The surface that this binder covers is one face of a helix and the loops beside it, a patch of hydrophobic side chains mixed with polar and charged ones. It belongs to our target, a UBC core domain-containing protein from Plasmodiophoridae.

Here is the target sequence: MTDNYVVPRNFKLLEELESGEKGISSGKHAGWVSYGVDGDDILLTNWNATIILGERIYSLKVVAGPNYPMKPPEVRFVTKIALPQYVDAKGMVTSQLPAIARWKPSMGIADVLCSLREAMAGTSRIPQPPPDATF

We begin with this 65-residue minibinder: RAEEVARELKEREGVERAFVFPNGDLVLLFKDGRKALLDIETGRQYPLSDRLFRIALRFTIGEIQ

Predicted complex (target, then binder):
């Protein structure tokens, strides 16, 4: 039954903080994705993330709401990107992203960021804004 | 509520120190050196490594005596 497989929000986010500060250490996104808590947010709600793709560095904000991990995190770009299938005009990552569309409570912030990096790599032919532009 | 659970654990389960998260979950240090997070809603305990224990303490709001 699914309720026996969902760890408490605090435990999950603490593990994610440990992993995210070290960065992704395996797989094709290793070294290119990192994340951590924004400042001293005692509730573990507001996070910063970085995705590196090619020569570009993308800063993102992640919100782990009170119902996380039953609901996926909210993710938005600070660094501007043209990825209209998955990122709206305000920089918000949409529910079309595979990791969000098929969210399971066993998944985490890393799964969303890696899914996002995969999508970014698959559509690199789209003309991109200047690297220093922001939303 | 977290206070009652922590006192019970100190009395009956070999807990030496207990720290509380804003939501009432507990970070436990056992007399034998084990560390765990207690989910206050279910009473279930999850082992913590030494590193994760140190990280967890950053987000607690106090120690229960």
């Amino acid at each position: 039954m699914t309720d026996n497989y969902v760890v408490p929000r605090n435990f999950k986010l603490l593990e994610e903080l440990e992993s995210g500060e070290k960065g992704i250490s395996s797989g094709k996104h290793a070294g290119w994705v990192s994340y951590g808590v924004d400042g001293d947010d005692i509730l573990l709600t507001n996070w910063n993330a970085t995705i590196i793709l090619g020569e570009r560095i993308y800063s993102l904000k992640v919100v782990a709401g009170p119902n996380y991990p039953m609901k996926p995190p909210e993710v938005r770009f600070v660094t501007k990107i043209a990825l209209p299938q998955y990122v709206d005009a305000k920089g918000m990552v949409t529910s079309q992203l595979p990791a969000i569309a098929r969210w399971k409570p066993s998944m985490g912030i890393a799964d969303v960021l890696c899914s996002l990096r995969e999508a970014m790599a698959g559509t690199s032919r789209i003309p991109q804004p200047p690297p220093d532009a922001t939303f | 509520r977290a206070e009652e659970v922590a006192r019970e654990l100190k009395e009956r389960e070999g807990v030496e120190r207990a720290f509380v998260f804003p939501n009432g979950d507990l970070v436990l240090l056992f007399k034998d050196g084990r560390k765990a997070l207690l989910d206050i809603e279910t009473g279930r305990q999850y082992p913590l490594s030494d590193r994760l224990f140190r990280i967890a303490l950053r987000f607690t709001i106090g120690e229960i005596q």

Every structure and binding outcome we discuss comes from prediction, and none has been measured. Each mutant is made from the running best, which at first is the starting design, and the mutations are always in the binder.

## Positions 21 and 49

Phe21, on the binder's first strand, rests against the target's Asn10, while Ser49, in a loop, has no steady partner. Suppose Phe21→His + Ser49→Tyr were present. Would this become a poorer binder?

Yes, a far poorer one is predicted, and it cannot be placed reliably on the target. A more polar ring at 21 may be the cause, though we cannot rule out the added bulk at 49.

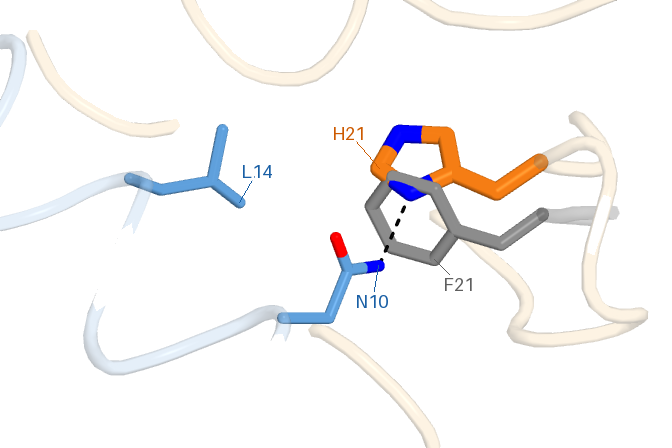
Phe21→His is shown with the old side chain in gray, the new one in orange, and the target's Asn10 and Leu14 in blue. Throughout, dashed lines are the polar contacts of just the one model drawn; some don't hold up in repeat predictions, and the text doesn't count them.

## Positions 46 and 59

The binder's Tyr46 covers the target's Val7, Pro8 and Phe11, and its Phe59 sits among the target's Leu14, Leu17, Ile42 and Leu44. Can you tell me whether Tyr46→Ile + Phe59→Trp gains or loses affinity?

It loses much of its predicted affinity, and no dependable complex emerges. Isoleucine lacks tyrosine's flat face, and tryptophan may overfill the space at 59. Either could be responsible.

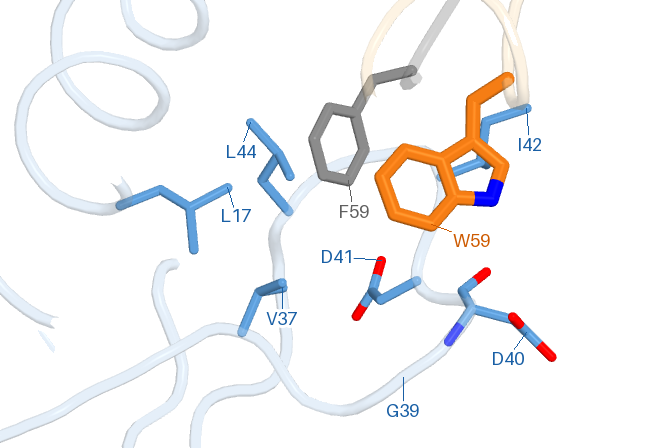
Phe59→Trp appears among target residues including Leu17, Val37, Ile42 and Leu44.

## Positions 23 and 59

The binder's Asn23 hydrogen-bonds to the target's Asn10 from a loop, and its Phe59 reaches that same hydrophobic cluster from the second helix. Could Asn23→Val + Phe59→His give a tighter hold?

No, the modelled hold is far looser, and the binder's position becomes uncertain. Valine's side chain cannot hydrogen-bond, and histidine brings polar atoms among greasy neighbours, so both may contribute.

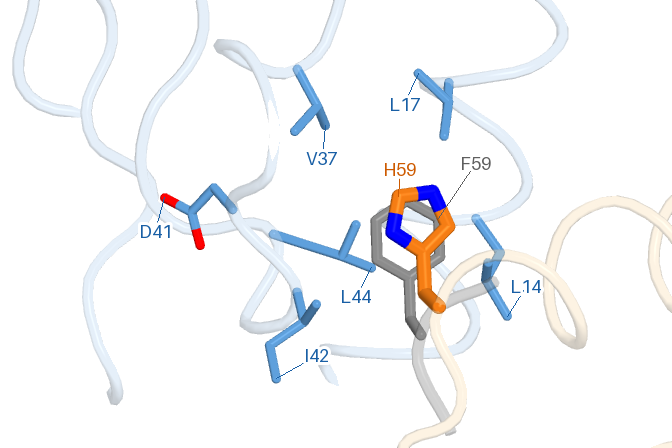
Phe59→His is drawn with target residues including Leu14, Leu17, Ile42 and Leu44.

## Positions 19 and 61

On the binder's strands, Phe19 makes no lasting contact and Ile61 only grazes the target's Ile42. Suppose we introduce Phe19→Trp + Ile61→Val. Would binding be poorer?

No, it is predicted to be better. Trp19 still has no steady partner and Val61 still only grazes the target's Ile42, so the contacts do not explain the gain. This mutant becomes the running best.

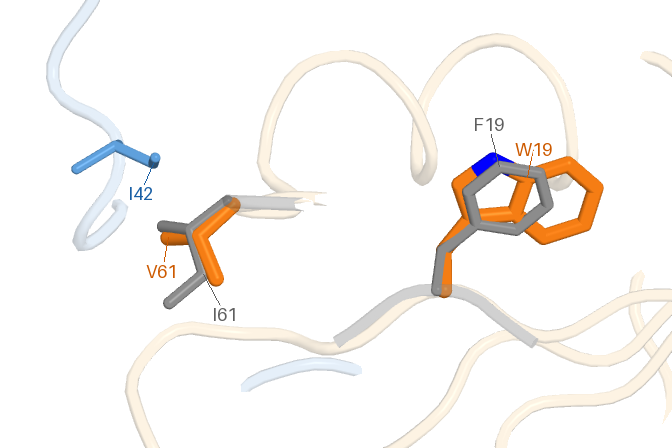
Phe19→Trp + Ile61→Val is shown with the target's Ile42.

## Position 46

Recall that Tyr46, on the binder's fourth strand, lies across the target's Val7, Pro8 and Phe11. Tell me, does Tyr46→Lys gain or lose affinity?

It loses predicted affinity heavily. Lys46 touches the target's Tyr5 and Phe11 but leaves Val7 and Pro8, while the binder's Arg51 picks up the target's Lys22. A flexible, charged chain probably covers this nonpolar patch less well than a ring does.

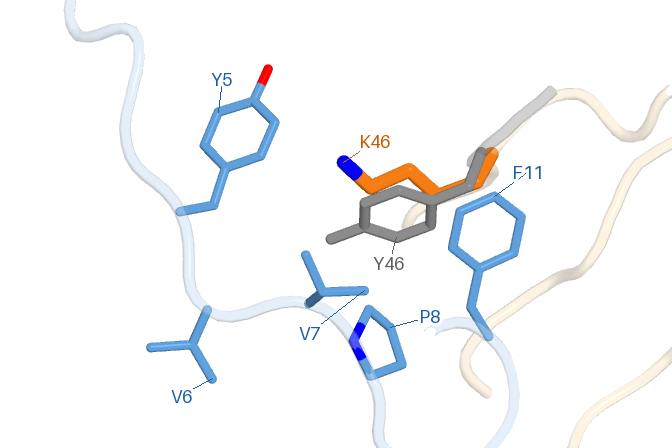
Tyr46→Lys appears beside the target's Tyr5, Val6, Val7, Pro8 and Phe11.

## Positions 21 and 48

In the running best, Phe21 meets the target's Asn10 and Leu14, and the binder's loop residue Leu48 leans on the target's Phe11. Could Phe21→Gly + Leu48→Ser tighten the hold?

No, a much looser hold is expected, with no trustworthy placement. Both mutations strip away hydrophobic surface, and glycine may also loosen the strand, but we cannot separate their effects.

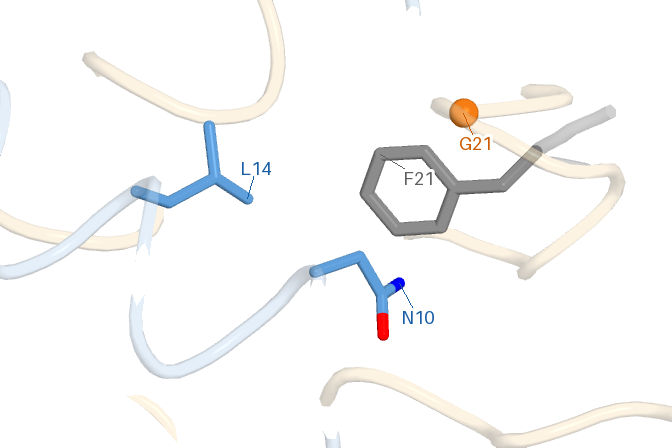
Phe21→Gly is drawn with the target's Asn10 and Leu14.

## Position 37

Leu37, on the binder's third strand, touches the target's Asn10 and Phe11. Suppose Leu37→Phe were present. Would we have a poorer binder?

No, a better one, by prediction. Phe37 keeps both partners and also reaches the target's Pro8 and Leu14. Elsewhere, the binder's Phe21 leaves the target's Asn10, and its Tyr46 leaves the target's Val7. The larger ring seems to fill this space more completely, and we carry it forward.

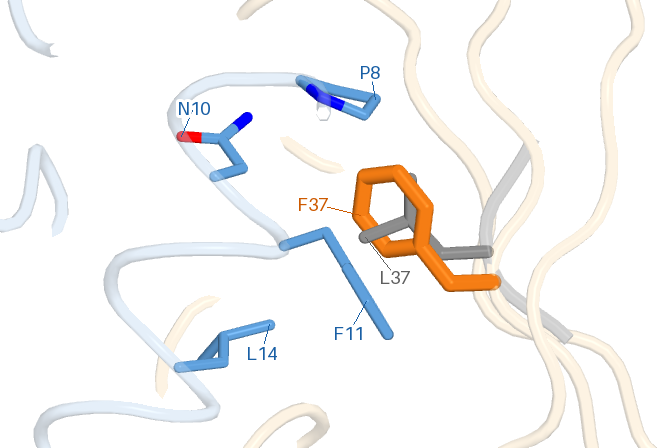
Leu37→Phe is shown among the target's Pro8, Asn10, Phe11 and Leu14.

## Positions 23 and 42

In the binder's loops, Asn23 hydrogen-bonds to the target's Asn10 and Thr42 has no regular contact. Would you say Asn23→Ser + Thr42→Ile gains or loses affinity?

It loses a great deal of computed affinity. Yet Ser23 keeps the hydrogen bond, and the new isoleucine finds no steady partner. The binder's Phe59 does lose touch with the target's Asp41, but the contacts hardly account for so large a drop.

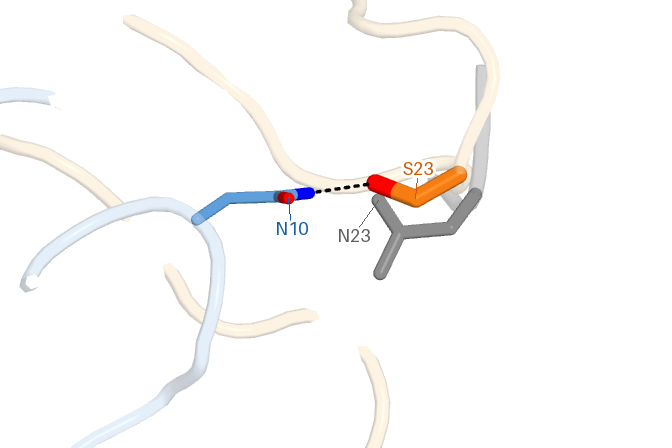
Asn23→Ser appears next to the target's Asn10.

## Positions 39 and 55

The binder's Asp39, on the third strand, rests on the target's Pro8. Its Ile55, on the second helix, meets the target's Leu17 and Glu18. Could Asp39→Leu + Ile55→His give a firmer grip?

No, the predicted grip is far weaker, and no clear arrangement emerges. Histidine may fit poorly against the target's helix, or the binder may need its aspartate.

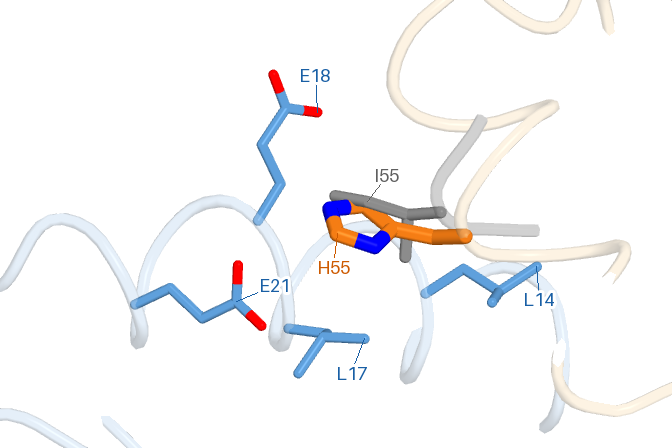
Ile55→His is drawn with the target's Leu14, Leu17, Glu18 and Glu21.

## Position 37 again

The binder's Phe37 spans the target's Pro8, Asn10, Phe11 and Leu14. Suppose we make Phe37→Asn. Would binding suffer?

Yes, predicted binding suffers badly. Asn37 retains only the target's Phe11. The binder's Phe21 and Asp25 now touch that ring too, and its Arg51 hydrogen-bonds to the backbone of the target's Glu18, while the binder's Asn23, Leu48 and Ala56 lose contacts. A small polar side chain probably leaves a gap that this rearrangement cannot make good.

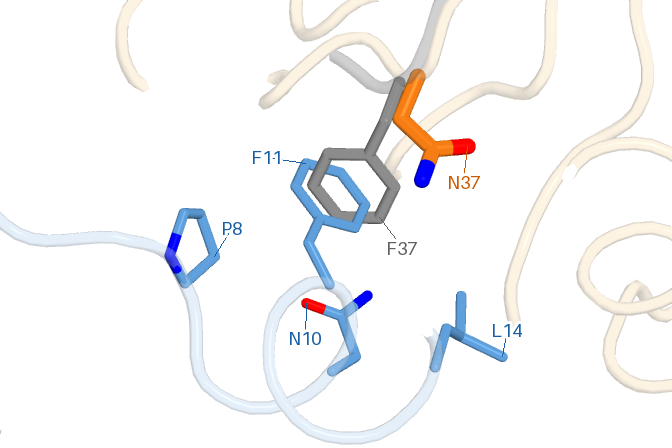
Phe37→Asn is shown with the target's Pro8, Asn10, Phe11 and Leu14.

## Positions 41 and 56

The binder's Glu41 sits in a loop without a steady partner, and its Ala56, on the second helix, touches the target's Leu14. Tell me, does Glu41→Thr + Ala56→Val gain or lose affinity?

Predicted affinity falls steeply, and the binder has no convincing position. Branched valine may crowd the target's Leu14 and suits helices less well than alanine, though the loop mutation could also matter.

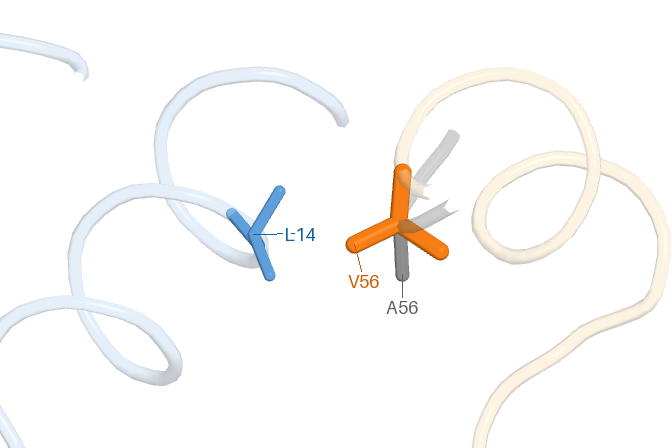
Ala56→Val appears beside the target's Leu14.

## Positions 55 and 58

Along the binder's second helix, Ile55 lies against the target's Leu17 and Glu18, and Arg58 forms a salt bridge with the target's Glu21. Could Ile55→Thr + Arg58→Met give a tighter hold?

No, the modelled hold is looser. Thr55 only brushes the target's Leu14 and Leu17, Met58 just reaches the target's Ile42, and the binder's Phe37 slips off the target's Leu14. Thinner packing and the missing salt bridge are both plausible causes.

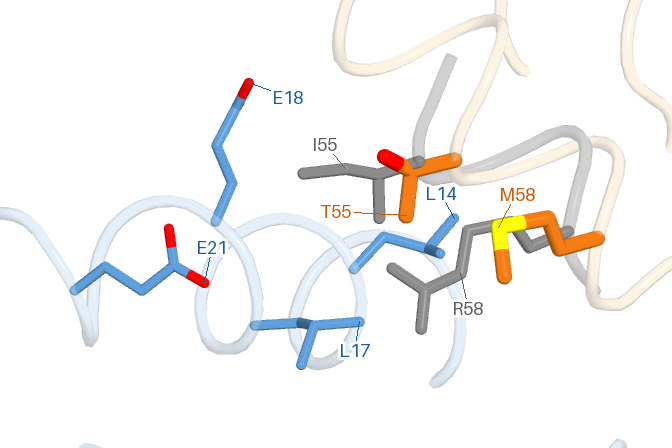
Ile55→Thr + Arg58→Met is drawn with the target's Leu14, Leu17, Glu18 and Glu21.

## Positions 22 and 58

Pro22, in a binder loop, nestles against the target's Ile42 and Leu43, while the binder's Arg58 pairs with the target's Glu21. Suppose Pro22→Lys + Arg58→Lys were present. Would this be a poorer binder?

Yes, a poorer one is expected. Lys22 keeps only the target's Leu43. Lys58, although still positive, makes no salt bridge and merely skims the target's Ile42. Either loss could explain the decline.

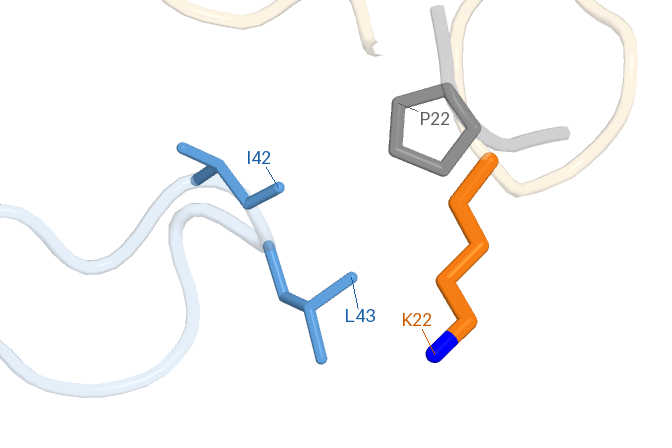
Pro22→Lys is shown beside the target's Ile42 and Leu43.

## Positions 25 and 51

Asp25, on the binder's second strand, hydrogen-bonds to the target's Asn10. Arg51, on its second helix, forms salt bridges with the target's Glu18 and Glu21 and lies against the target's positive Lys22. Can you tell me whether Asp25→Asn + Arg51→Ser gains or loses affinity?

It gains predicted affinity and becomes the running best. Asn25 keeps its hydrogen bond, and Ser51 makes one to the target's Glu18. The binder's Tyr46 regains the target's Val7, though its Asn23 releases the target's Asn10, and its Phe37 and Ala56 ease away from the target's Leu14. Relief of repulsion between positive charges may outweigh the lost salt bridges, but neither mutation can take the credit alone.

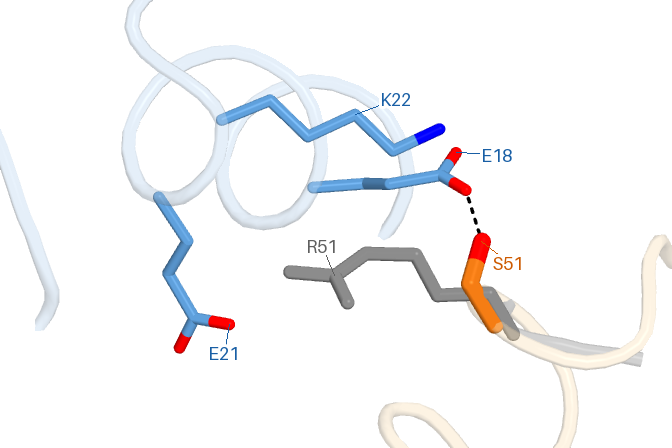
Arg51→Ser appears with the target's Glu18, Glu21 and Lys22.

## Positions 22 and 56

The binder's Pro22 still meets the target's Ile42 and Leu43, and its Ala56 now only grazes the target's Leu14. Could Pro22→Leu + Ala56→Tyr strengthen the hold?

No, the computed hold is far weaker, and the complex is too uncertain to read. Leucine gives up proline's rigidity, and tyrosine may be too large for position 56.

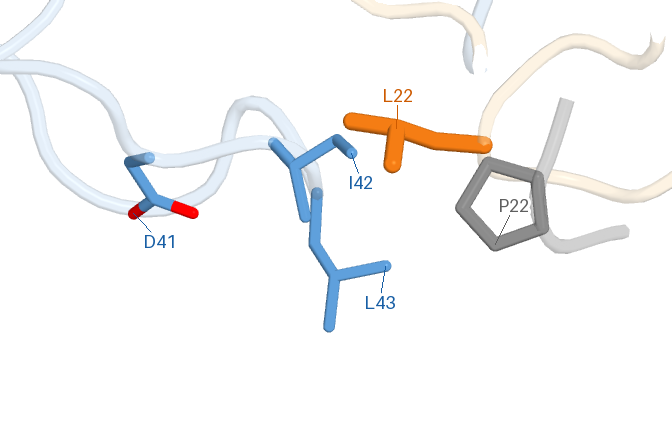
Pro22→Leu, with the mutant laid onto the earlier design's pose, is shown near the target's Asp41, Ile42 and Leu43.

## Position 55

The binder's Ile55 touches the target's Leu17 and Glu18. Suppose we try Ile55→Arg. Would binding be poorer?

Yes, far poorer in the prediction. Yet Arg55 keeps both partners and adds salt bridges to the target's Glu18 and Glu21, while the binder's Ala56 settles back against the target's Leu14. The contacts do not explain the loss. Perhaps pulling these charges out of water costs more than pairing them returns.

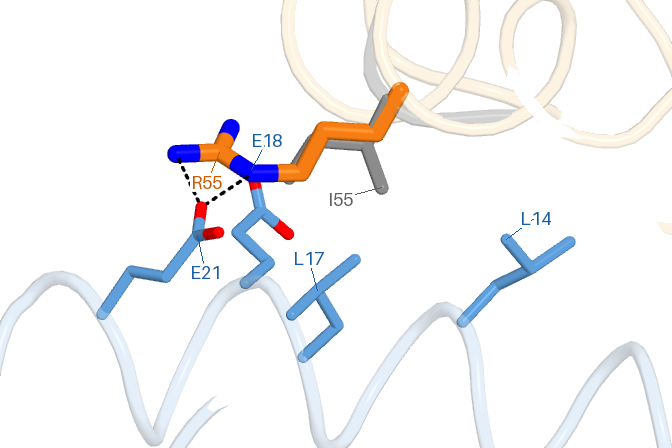
Ile55→Arg is drawn among the target's Leu14, Leu17, Glu18 and Glu21.

## Back to position 37

The binder's Phe37 now contacts the target's Pro8, Asn10 and Phe11. Tell me, does Phe37→Val gain or lose affinity?

It loses predicted affinity by a wide margin. Val37 reaches only the target's Phe11, which the binder's Leu52 now touches too, and the binder's Asn25 loses its bond to the target's Asn10. Taken with leucine and asparagine, this suggests that being hydrophobic is not enough here, and that reach matters.

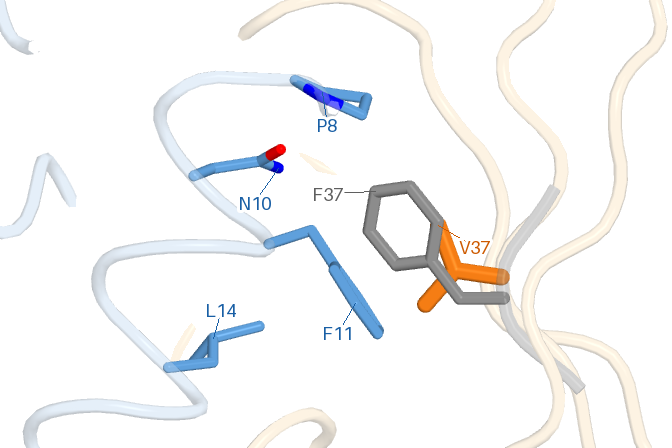
Phe37→Val appears with the target's Pro8, Asn10, Phe11 and Leu14.

## Position 21

The binder's Phe21 rests on the target's Leu14. Could Phe21→Gln give a tighter hold?

No, the predicted hold is much looser. Gln21 only skims the target's Asn10 and Leu14. The binder's Asn25 and Phe37 both lose the target's Asn10, although its Phe37 and Leu52 pick up the target's Leu14 and Phe11, respectively. A hydrophobic ring probably steadies this region, which also fits the histidine and glycine mutants.

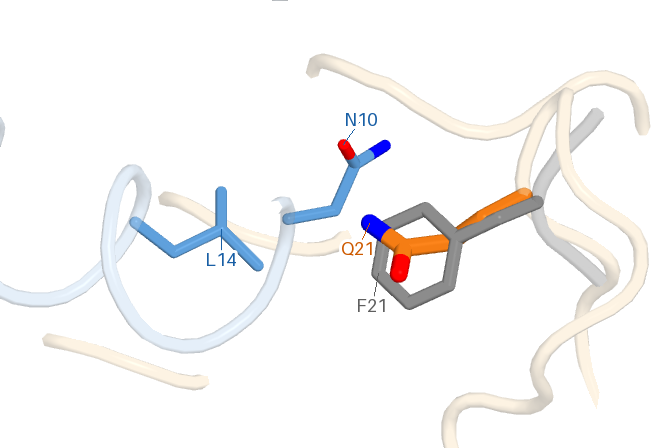
Phe21→Gln is shown beside the target's Asn10 and Leu14.

## What this target asks of a binder

The best design overall carries Phe19→Trp + Asp25→Asn + Leu37→Phe + Arg51→Ser + Ile61→Val. It is predicted to bind far better than the start, with a confidently modelled interface.

Here is its sequence: RAEEVARELKEREGVERAWVFPNGNLVLLFKDGRKAFLDIETGRQYPLSDSLFRIALRFTVGEIQ

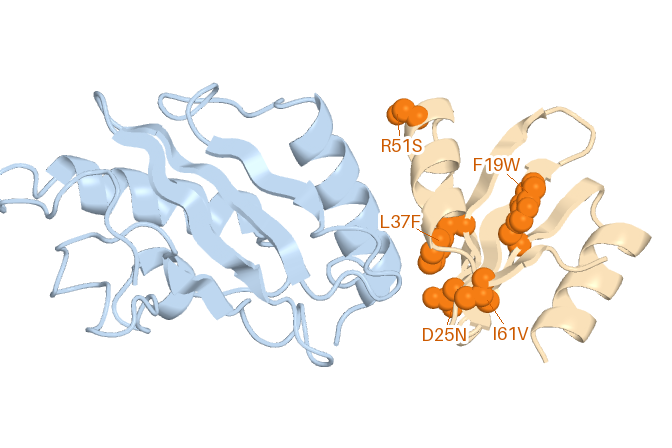
The whole final complex is shown with the target in pale blue, the binder in pale orange, and the side chains that differ from the start as orange spheres.

The predictions favor aromatic rings on the binder's strands: Phe21 against the target's Leu14, Phe37 against the target's Pro8, Asn10 and Phe11, and Tyr46 over the target's Val7, Pro8 and Phe11. They also favor nonpolar isoleucine at binder position 55, beside the target's Leu17. Single mutations support each of these choices.

Paired mutations suggest, less firmly, keeping the binder's rigid Pro22, hydrophobic Leu48 and Phe59, and small Ala56, along with Arg58 for its salt bridge to the target's Glu21. Neutral hydrogen-bonding side chains at binder positions 25 and 51, facing the target's Asn10 and Glu18, are favored as a pair.

The predictions argue against smaller or polar replacements for the strand rings, against arginine at 55 even when it forms salt bridges, and, more tentatively, against extra bulk at 56 or 59.